# Redesigning a nanobody against bacterial ribonuclease H

The starting design is a nanobody that sits against a mostly helical patch of bacterial ribonuclease H.

Target sequence: MKSVKLFSDGSCLGNPGAGGWAYILQYGDAIKKASGAEAMTTNNQMELTAAIMGLSALKQPCRVELFTDSEYVVKAISSWLAKWVATDFKGKKNADLWRRYLAAAAPHEIKASWVKGHAGHPQNEECDAMARAAAEAIKG

Starting nanobody: EVQLVESGGGLVQPGRSLTLSCAASGFTLRRGVMGWYRQAPGKQRELVAAIMQDEKALADSVKGRFTISRDNAKNSIYLQMNSLRPEDTALYYCAAIGLRYRDMYWGQGTQVTVSS

Modelled complex:
Amino acid sequence: MKSVKLFSDGSCLGNPGAGGWAYILQYGDAIKKASGAEAMTTNNQMELTAAIMGLSALKQPCRVELFTDSEYVVKAISSWLAKWVATDFKGKKNADLWRRYLAAAAPHEIKASWVKGHAGHPQNEECDAMARAAAEAIKG
Amino acid sequence: EVQLVESGGGLVQPGRSLTLSCAASGFTLRRGVMGWYRQAPGKQRELVAAIMQDEKALADSVKGRFTISRDNAKNSIYLQMNSLRPEDTALYYCAAIGLRYRDMYWGQGTQVTVSS
Repeated sequence: MKSVKLFSDGSCLGNPGAGGWAYILQYGDAIKKASGAEAMTTNNQMELTAAIMGLSALKQPCRVELFTDSEYVVKAISSWLAKWVATDFKGKKNADLWRRYLAAAAPHEIKASWVKGHAGHPQNEECDAMARAAAEAIKG
Repeated sequence: EVQLVESGGGLVQPGRSLTLSCAASGFTLRRGVMGWYRQAPGKQRELVAAIMQDEKALADSVKGRFTISRDNAKNSIYLQMNSLRPEDTALYYCAAIGLRYRDMYWGQGTQVTVSS
């Protein structure tokens, strides 16, 4: 099983408002980057979408280390999702998006790591820039 | 075909312990959620504990008394039940939940009775 690093970030110019997501996938010297935008979304939705899109780009089962500055994403993956799934997301926001995450993550082994924003993590800083650019582009 | 077989239930006195086991076949623990639910007579089935990979969750009513664990080699989960109370009396079900298609599978249940 290949070990990959996934860096992800989401940005939203209002909350709700125009938003963008970005990821960088890294496997040895191989790098894949992507970004996209949503016209009306939230910060948490873009953070989660970035992770979903990165995982969905993998062509085979991998051991994935996910790096994000989203406490929401990291806490859910590390601490909340087992209960949320077992209770069918009763009373929880973004259930449909989390189900997309779970489907995309299912073939993989995921370890989520929180990184402090703007603290010198180059790949996450690049994701932040790409996500913001995507959000600005759809805004106008 | 997914099959779940519970064991370890029985009659015990208040304050004592039991360990429930659930062996799974046709379901890979690493790629889904497994858990314990319980149903007392006349009540709705309720979540007791769940595990996904290494993430564990416990119902508030059992926190500090019960723990959930897994053994990937045996494709099994366990519920360690300490400090049992009469209100823990129920039929305990093992369940497995697939992440891709939201399919849910149940065992036949194992009875736990806590009584003097």

All structures and binding effects here are computed predictions that only experiments could confirm. Residues are numbered sequentially along each chain, without antibody numbering conventions.

The nanobody's Val33, Leu47, Ile97 and Leu99 gather around target Val85 and Ala86. In CDR2, Met52 and Ala57 lie against target Leu81 to Lys83, while Glu55 hydrogen-bonds to the backbone of target Trp80, Leu81 and Ala82. In CDR1, Arg30 forms a salt bridge with target Glu109. Each round applies script-chosen changes to the working design, the best nanobody so far.

## Round 1: arginine 31 to methionine, methionine 52 to valine

Predicted affinity falls sharply, and the starting design stays. Nanobody Arg31 ordinarily hydrogen-bonds to the backbone of target Ala106 and Pro107, while Met52 covers target Leu81 and Ala82. Methionine cannot donate those bonds and valine has less reach, but the variant has no reliable placement to show which matters.

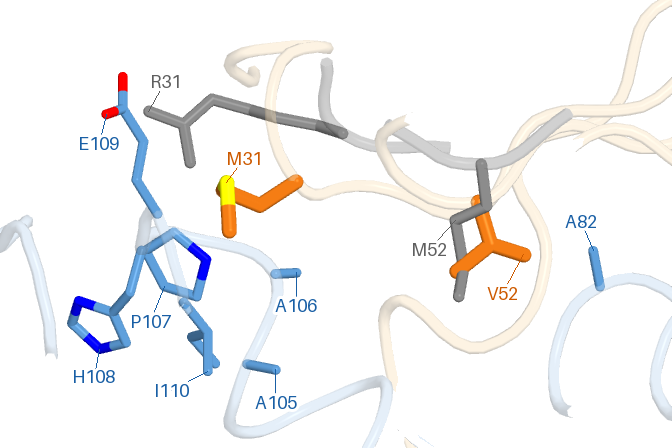
Arginine 31 to methionine and methionine 52 to valine, with old side chains gray, new ones orange and target residues, including Ala82, Ala106 and Pro107, blue. Throughout, dashed lines are the polar contacts of just the one model drawn; only those that persist from model to model count as bonds in the text.

## Round 2: arginine 30 to lysine, isoleucine 97 to proline

This pair is far inferior by the score and is dropped. Nanobody Arg30 pairs with target Glu109, and Ile97 in CDR3 rests on target Val85 and Ala86. The variant cannot be positioned with confidence, possibly because proline distorts the base of CDR3.

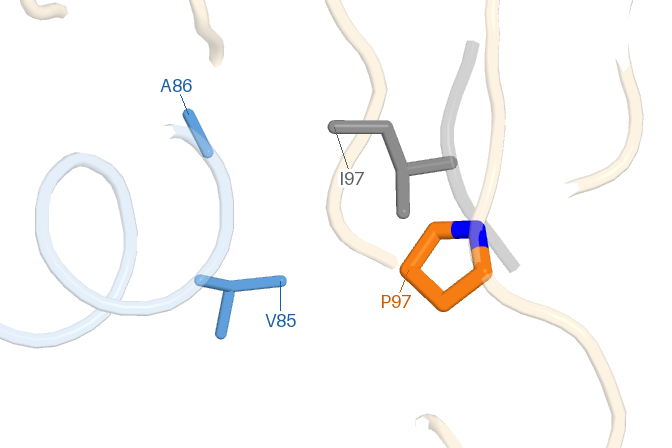
Isoleucine 97 to proline beside target Val85 and Ala86.

## Round 3: glutamate 55 to phenylalanine, arginine 100 to leucine

These changes are expected to reduce affinity, so neither is kept. Nanobody Phe55 touches only target Ser78, giving up glutamate's broad contact and backbone hydrogen bonds. In CDR3, Leu100 settles against target Ala103, which arginine only grazes, but that apparently does not compensate.

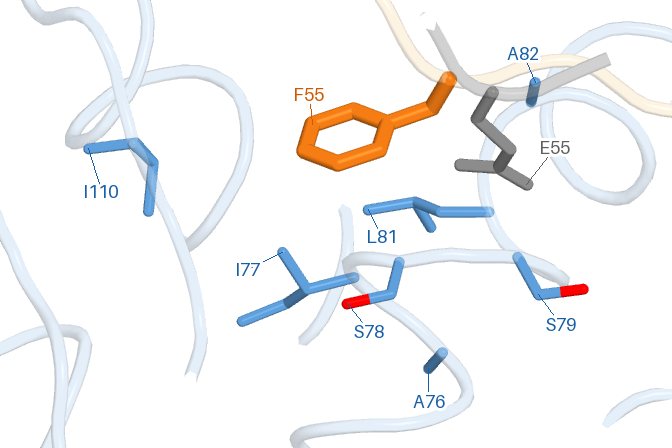
Glutamate 55 to phenylalanine near target Ser78, Ser79, Leu81 and Ala82.

## Round 4: valine 33 to leucine

Predicted affinity rises, and Leu33 enters the working design. At this CDR1 position, valine contacts only target Val85, whereas leucine also reaches Ala82 and Ala86. These residues share one face of a helix, and the longer side chain probably covers that nonpolar surface more fully. Nanobody Ala57 also gains contact with target Ala82.

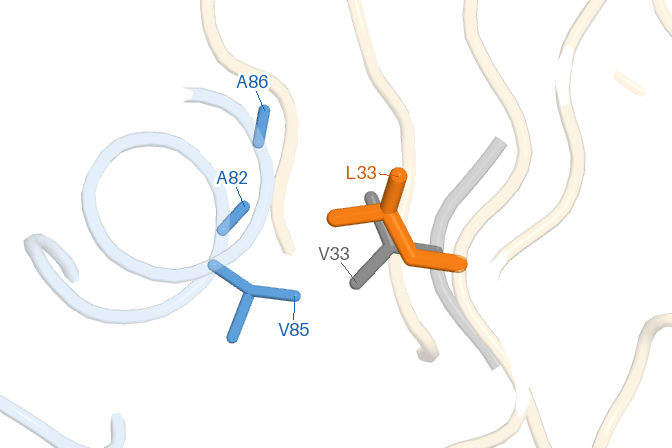
Valine 33 to leucine with target Ala82, Val85 and Ala86.

## Round 5: arginine 31 to valine, glutamate 55 to isoleucine

The result is about level by the score, and the working design stands. Nanobody Arg31 has no stable target contact by now, and neither does valine. Ile55 still touches target Ser79 and Ala82 but loses the backbone hydrogen bonds. Shifts elsewhere may offset this, including new contacts from nanobody Tyr101 to target Val85 and Leu102.

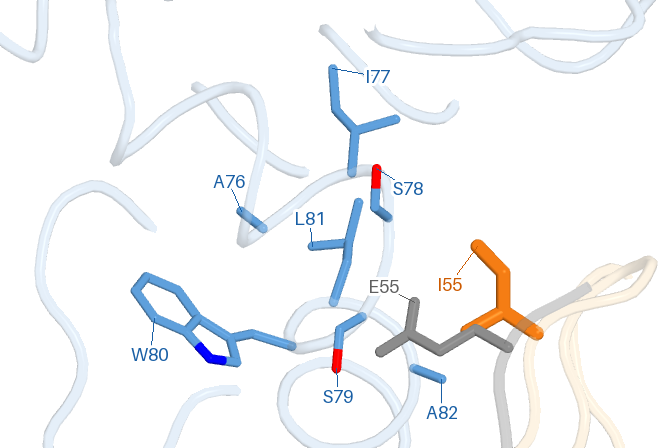
Glutamate 55 to isoleucine beside target Ala76 through Ala82.

## Round 6: arginine 102 to tyrosine, methionine 104 to arginine

This CDR3 pair is expected to enhance affinity, and both changes carry forward. Nanobody Arg102 holds a positive charge close to target Arg99. Tyrosine removes that charge while lying against target Arg99 and Leu102. Nanobody Arg104 forms a salt bridge with target Asp88, where methionine has no lasting contact. Better charge matching is a plausible explanation, though neither change can be credited alone.

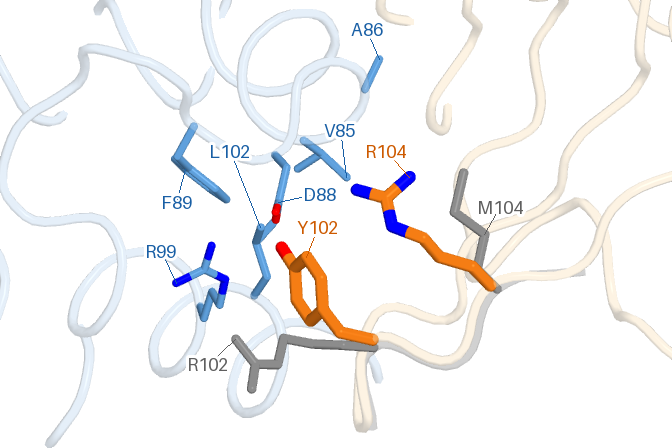
Arginine 102 to tyrosine and methionine 104 to arginine near target Asp88, Arg99 and Leu102.

## Round 7: leucine 33 to arginine, alanine 57 to leucine

Predicted affinity falls steeply, and both changes are discarded. Nanobody Leu33 covers the target's nonpolar helix face, and Ala57 fits against target Ala82 and Lys83. No dependable binding arrangement emerges, so a buried charge at 33 and crowding at 57 are only possible causes.

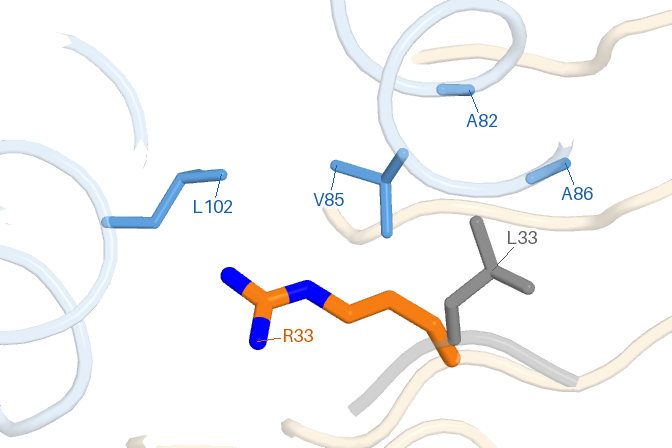
Leucine 33 to arginine, overlaid on the earlier design's pose, with target Ala82, Val85, Ala86 and Leu102.

## Round 8: leucine 58 to phenylalanine, tyrosine 102 to alanine

Expected affinity hardly moves, so the working design remains. Nanobody Ala102 only brushes target Arg99, losing tyrosine's packing. In CDR2, position 58 goes from a glancing contact with target Lys83 to a backbone hydrogen bond. The effects may cancel, or both may be small.

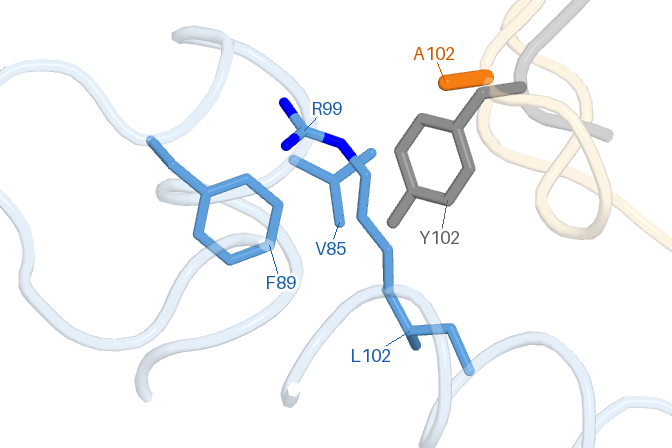
Tyrosine 102 to alanine near target Arg99 and Leu102.

## Round 9: glutamate 55 to glutamine, tyrosine 102 to leucine

The variant is superior by the score and becomes the working design. Nanobody Gln55 keeps the backbone hydrogen bonds to target Leu81 and Ala82 and trades Trp80 for Ile77. Unlike glutamate, its amide can donate as well as accept, which may suit this stretch of backbone. Nanobody Leu102 retains contact with target Arg99 but not target Leu102, and nanobody Arg104 gains a hydrogen bond to the backbone of target Val85. The two changes' shares cannot be separated.

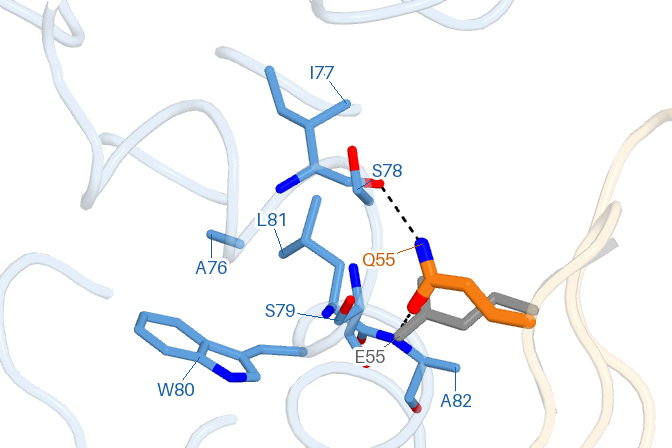
Glutamate 55 to glutamine with target residues including Ile77, Leu81 and Ala82.

## Round 10: methionine 52 to isoleucine, leucine 58 to tyrosine

Predicted affinity falls, and the pair is set aside. Nanobody Ile52 holds target Ala82 but loses Leu81, perhaps lacking methionine's flexible reach. Tyr58, like leucine, merely skims target Lys83. Nanobody Lys63 also comes near that lysine, which may add repulsion.

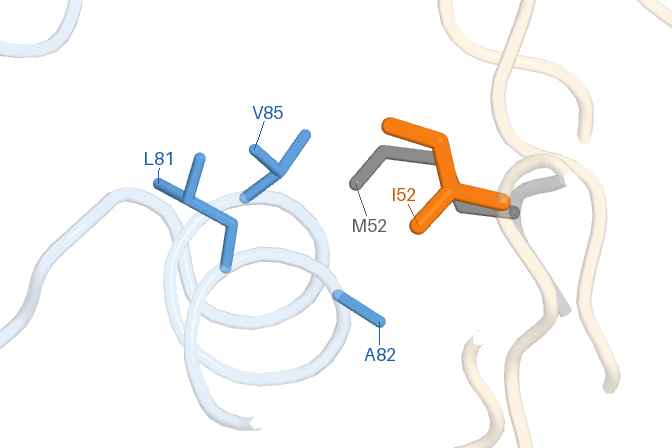
Methionine 52 to isoleucine beside target Leu81, Ala82 and Val85.

## Round 11: alanine 57 to lysine, leucine 102 to isoleucine

These changes are expected to reduce affinity greatly and are not adopted. Nanobody Ile102 contacts target Arg99 as leucine does. Lys57 loses alanine's contact with target Ala82 and lies against target Lys83. A long, positive side chain beside another lysine is the likelier problem, although it is not tested alone.

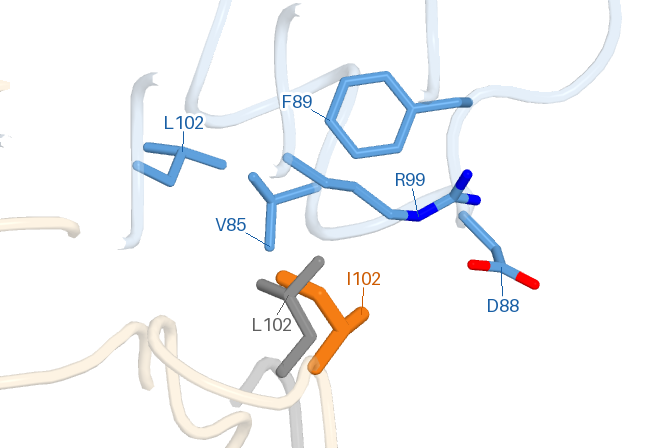
Leucine 102 to isoleucine near target Phe89, Arg99 and Leu102.

## Round 12: glutamine 55 to serine, arginine 104 to leucine

This variant is inferior by the score and is dropped. Nanobody Ser55 bonds to the backbone of target Ser79 and Ala82 but loses glutamine's bonds to Ile77 and Leu81. Leu104 gives up arginine's bond to target Val85 and finds no stable partner. Either loss could contribute.

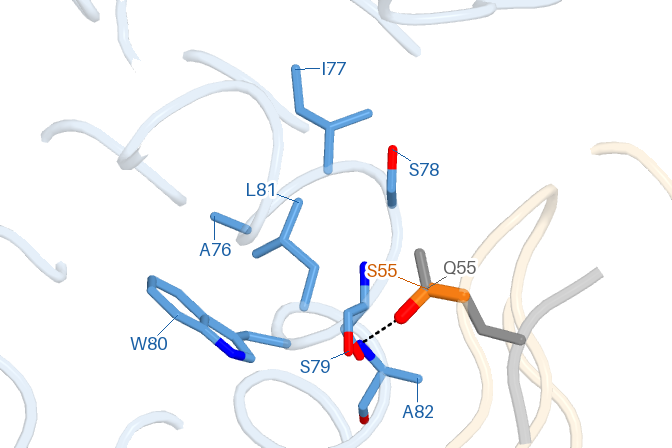
Glutamine 55 to serine beside target Ala76 through Ala82.

## Round 13: aspartate 103 to glutamate

Predicted affinity is essentially unchanged, and aspartate stays. Neither side chain makes a persistent target contact from this CDR3 position, and the charge is preserved, which probably explains the result.

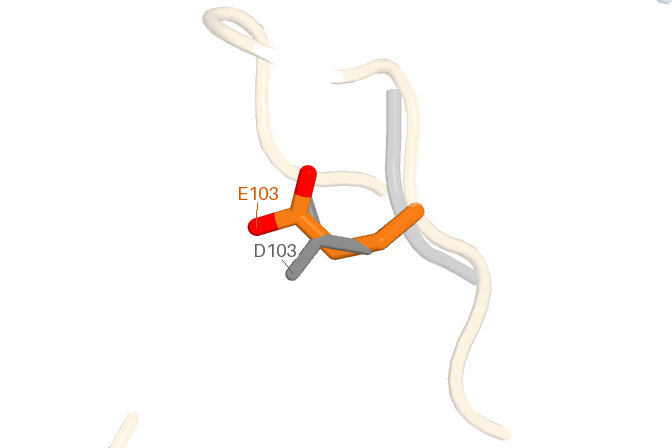
Aspartate 103 to glutamate, with no target residue close enough to draw.

## Round 14: alanine 57 to valine, leucine 99 to glutamate

The pair is far inferior by the score, leaving the working design intact. Nanobody Val57 keeps alanine's contacts with target Ala82 and Lys83. In CDR3, Leu99 lightly touches target Val85, Leu102, Ala103 and Ala106, whereas glutamate rests on Ala106. A charge in these nonpolar surroundings may be costly, as may extra bulk at 57. Nanobody Tyr37, Leu47 and Leu102 also lose some packing.

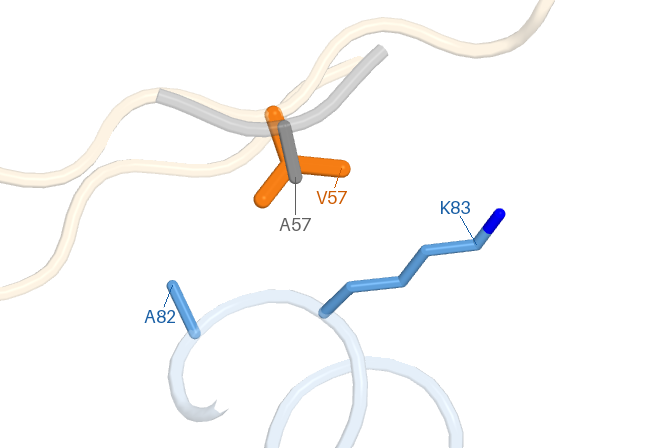
Alanine 57 to valine with target Ala82 and Lys83.

## Round 15: arginine 30 to lysine, leucine 58 to valine

Computed affinity holds roughly steady, and neither change is retained. Nanobody Lys30 loses the salt bridge to target Glu109, and Val58 loses a faint contact with target Lys83. The bridge therefore seems dispensable, which points toward proline as the trouble in round 2.

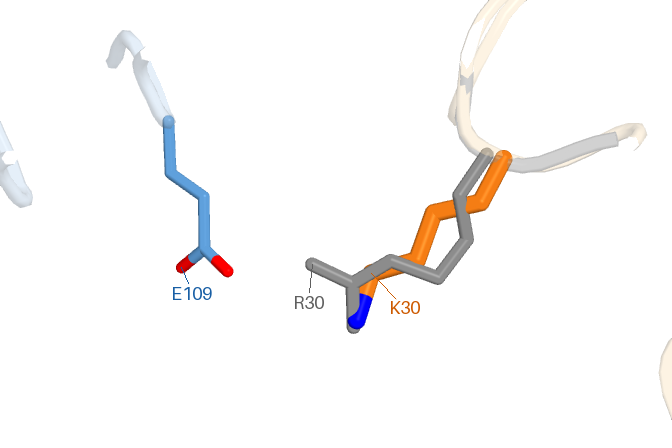
Arginine 30 to lysine near target Glu109.

## Round 16: isoleucine 97 to asparagine, arginine 104 to leucine

Predicted affinity falls a long way, and both changes are rejected. Nanobody Asn97 scarcely reaches target Val85, which isoleucine sits against, and Leu104 again loses the bond to that residue's backbone. The drop exceeds that of round 12, which shares Leu104, suggesting that nonpolar contact at 97 matters.

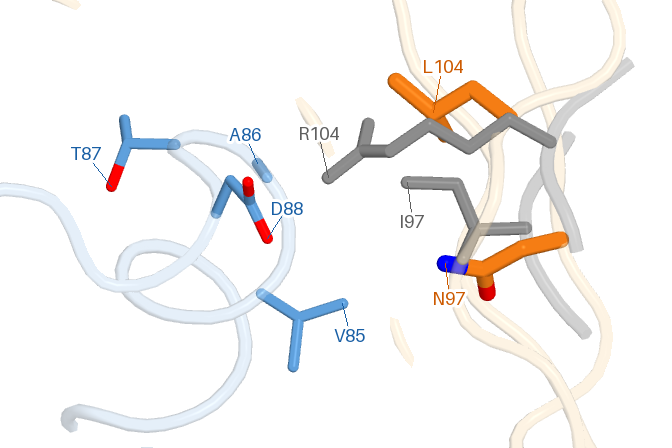
Isoleucine 97 to asparagine and arginine 104 to leucine beside target Val85 through Asp88.

## The final design

The best design is the one from round 9, far superior to the start by the score. It carries valine 33 to leucine, glutamate 55 to glutamine, arginine 102 to leucine and methionine 104 to arginine, and its interface is predicted with confidence.

Final nanobody: EVQLVESGGGLVQPGRSLTLSCAASGFTLRRGLMGWYRQAPGKQRELVAAIMQDQKALADSVKGRFTISRDNAKNSIYLQMNSLRPEDTALYYCAAIGLRYLDRYWGQGTQVTVSS

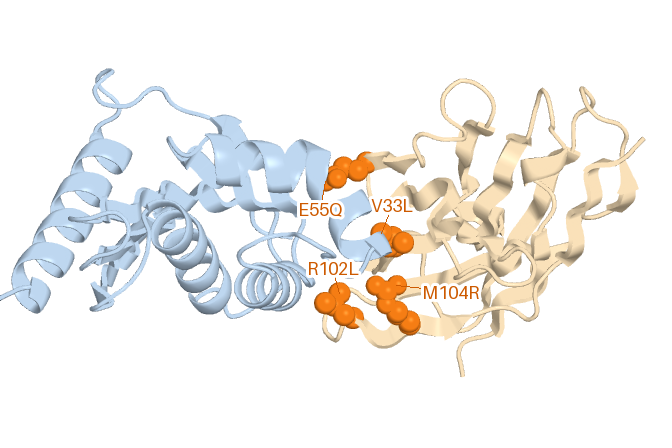
The final complex, with the target pale blue, the nanobody pale orange and side chains that differ from the start as orange spheres.

## What this target wants from a binder

The predictions favor nonpolar cover over target Ala82, Val85 and Ala86. Leucine at nanobody position 33 has the cleanest support, as the only gain made by a single change. Around it sit nanobody Met52 and Ile97, along with framework residues Tyr37 and Leu47.

At the edges, they favor glutamine at nanobody position 55, bonding to the target backbone, although the tie with isoleucine in round 5 suggests such bonds can be traded. They also favor an uncharged residue at 102 beside target Arg99, and arginine at 104, whose final contact is the backbone of target Val85 rather than Asp88. These preferences all come from paired changes.

With the same caution, the predictions argue against charge at nanobody positions 33 and 99, proline or a polar residue at 97, and valine or isoleucine at 52. Position 57 appears best left as alanine, since every variant with a larger residue there is far inferior by the score.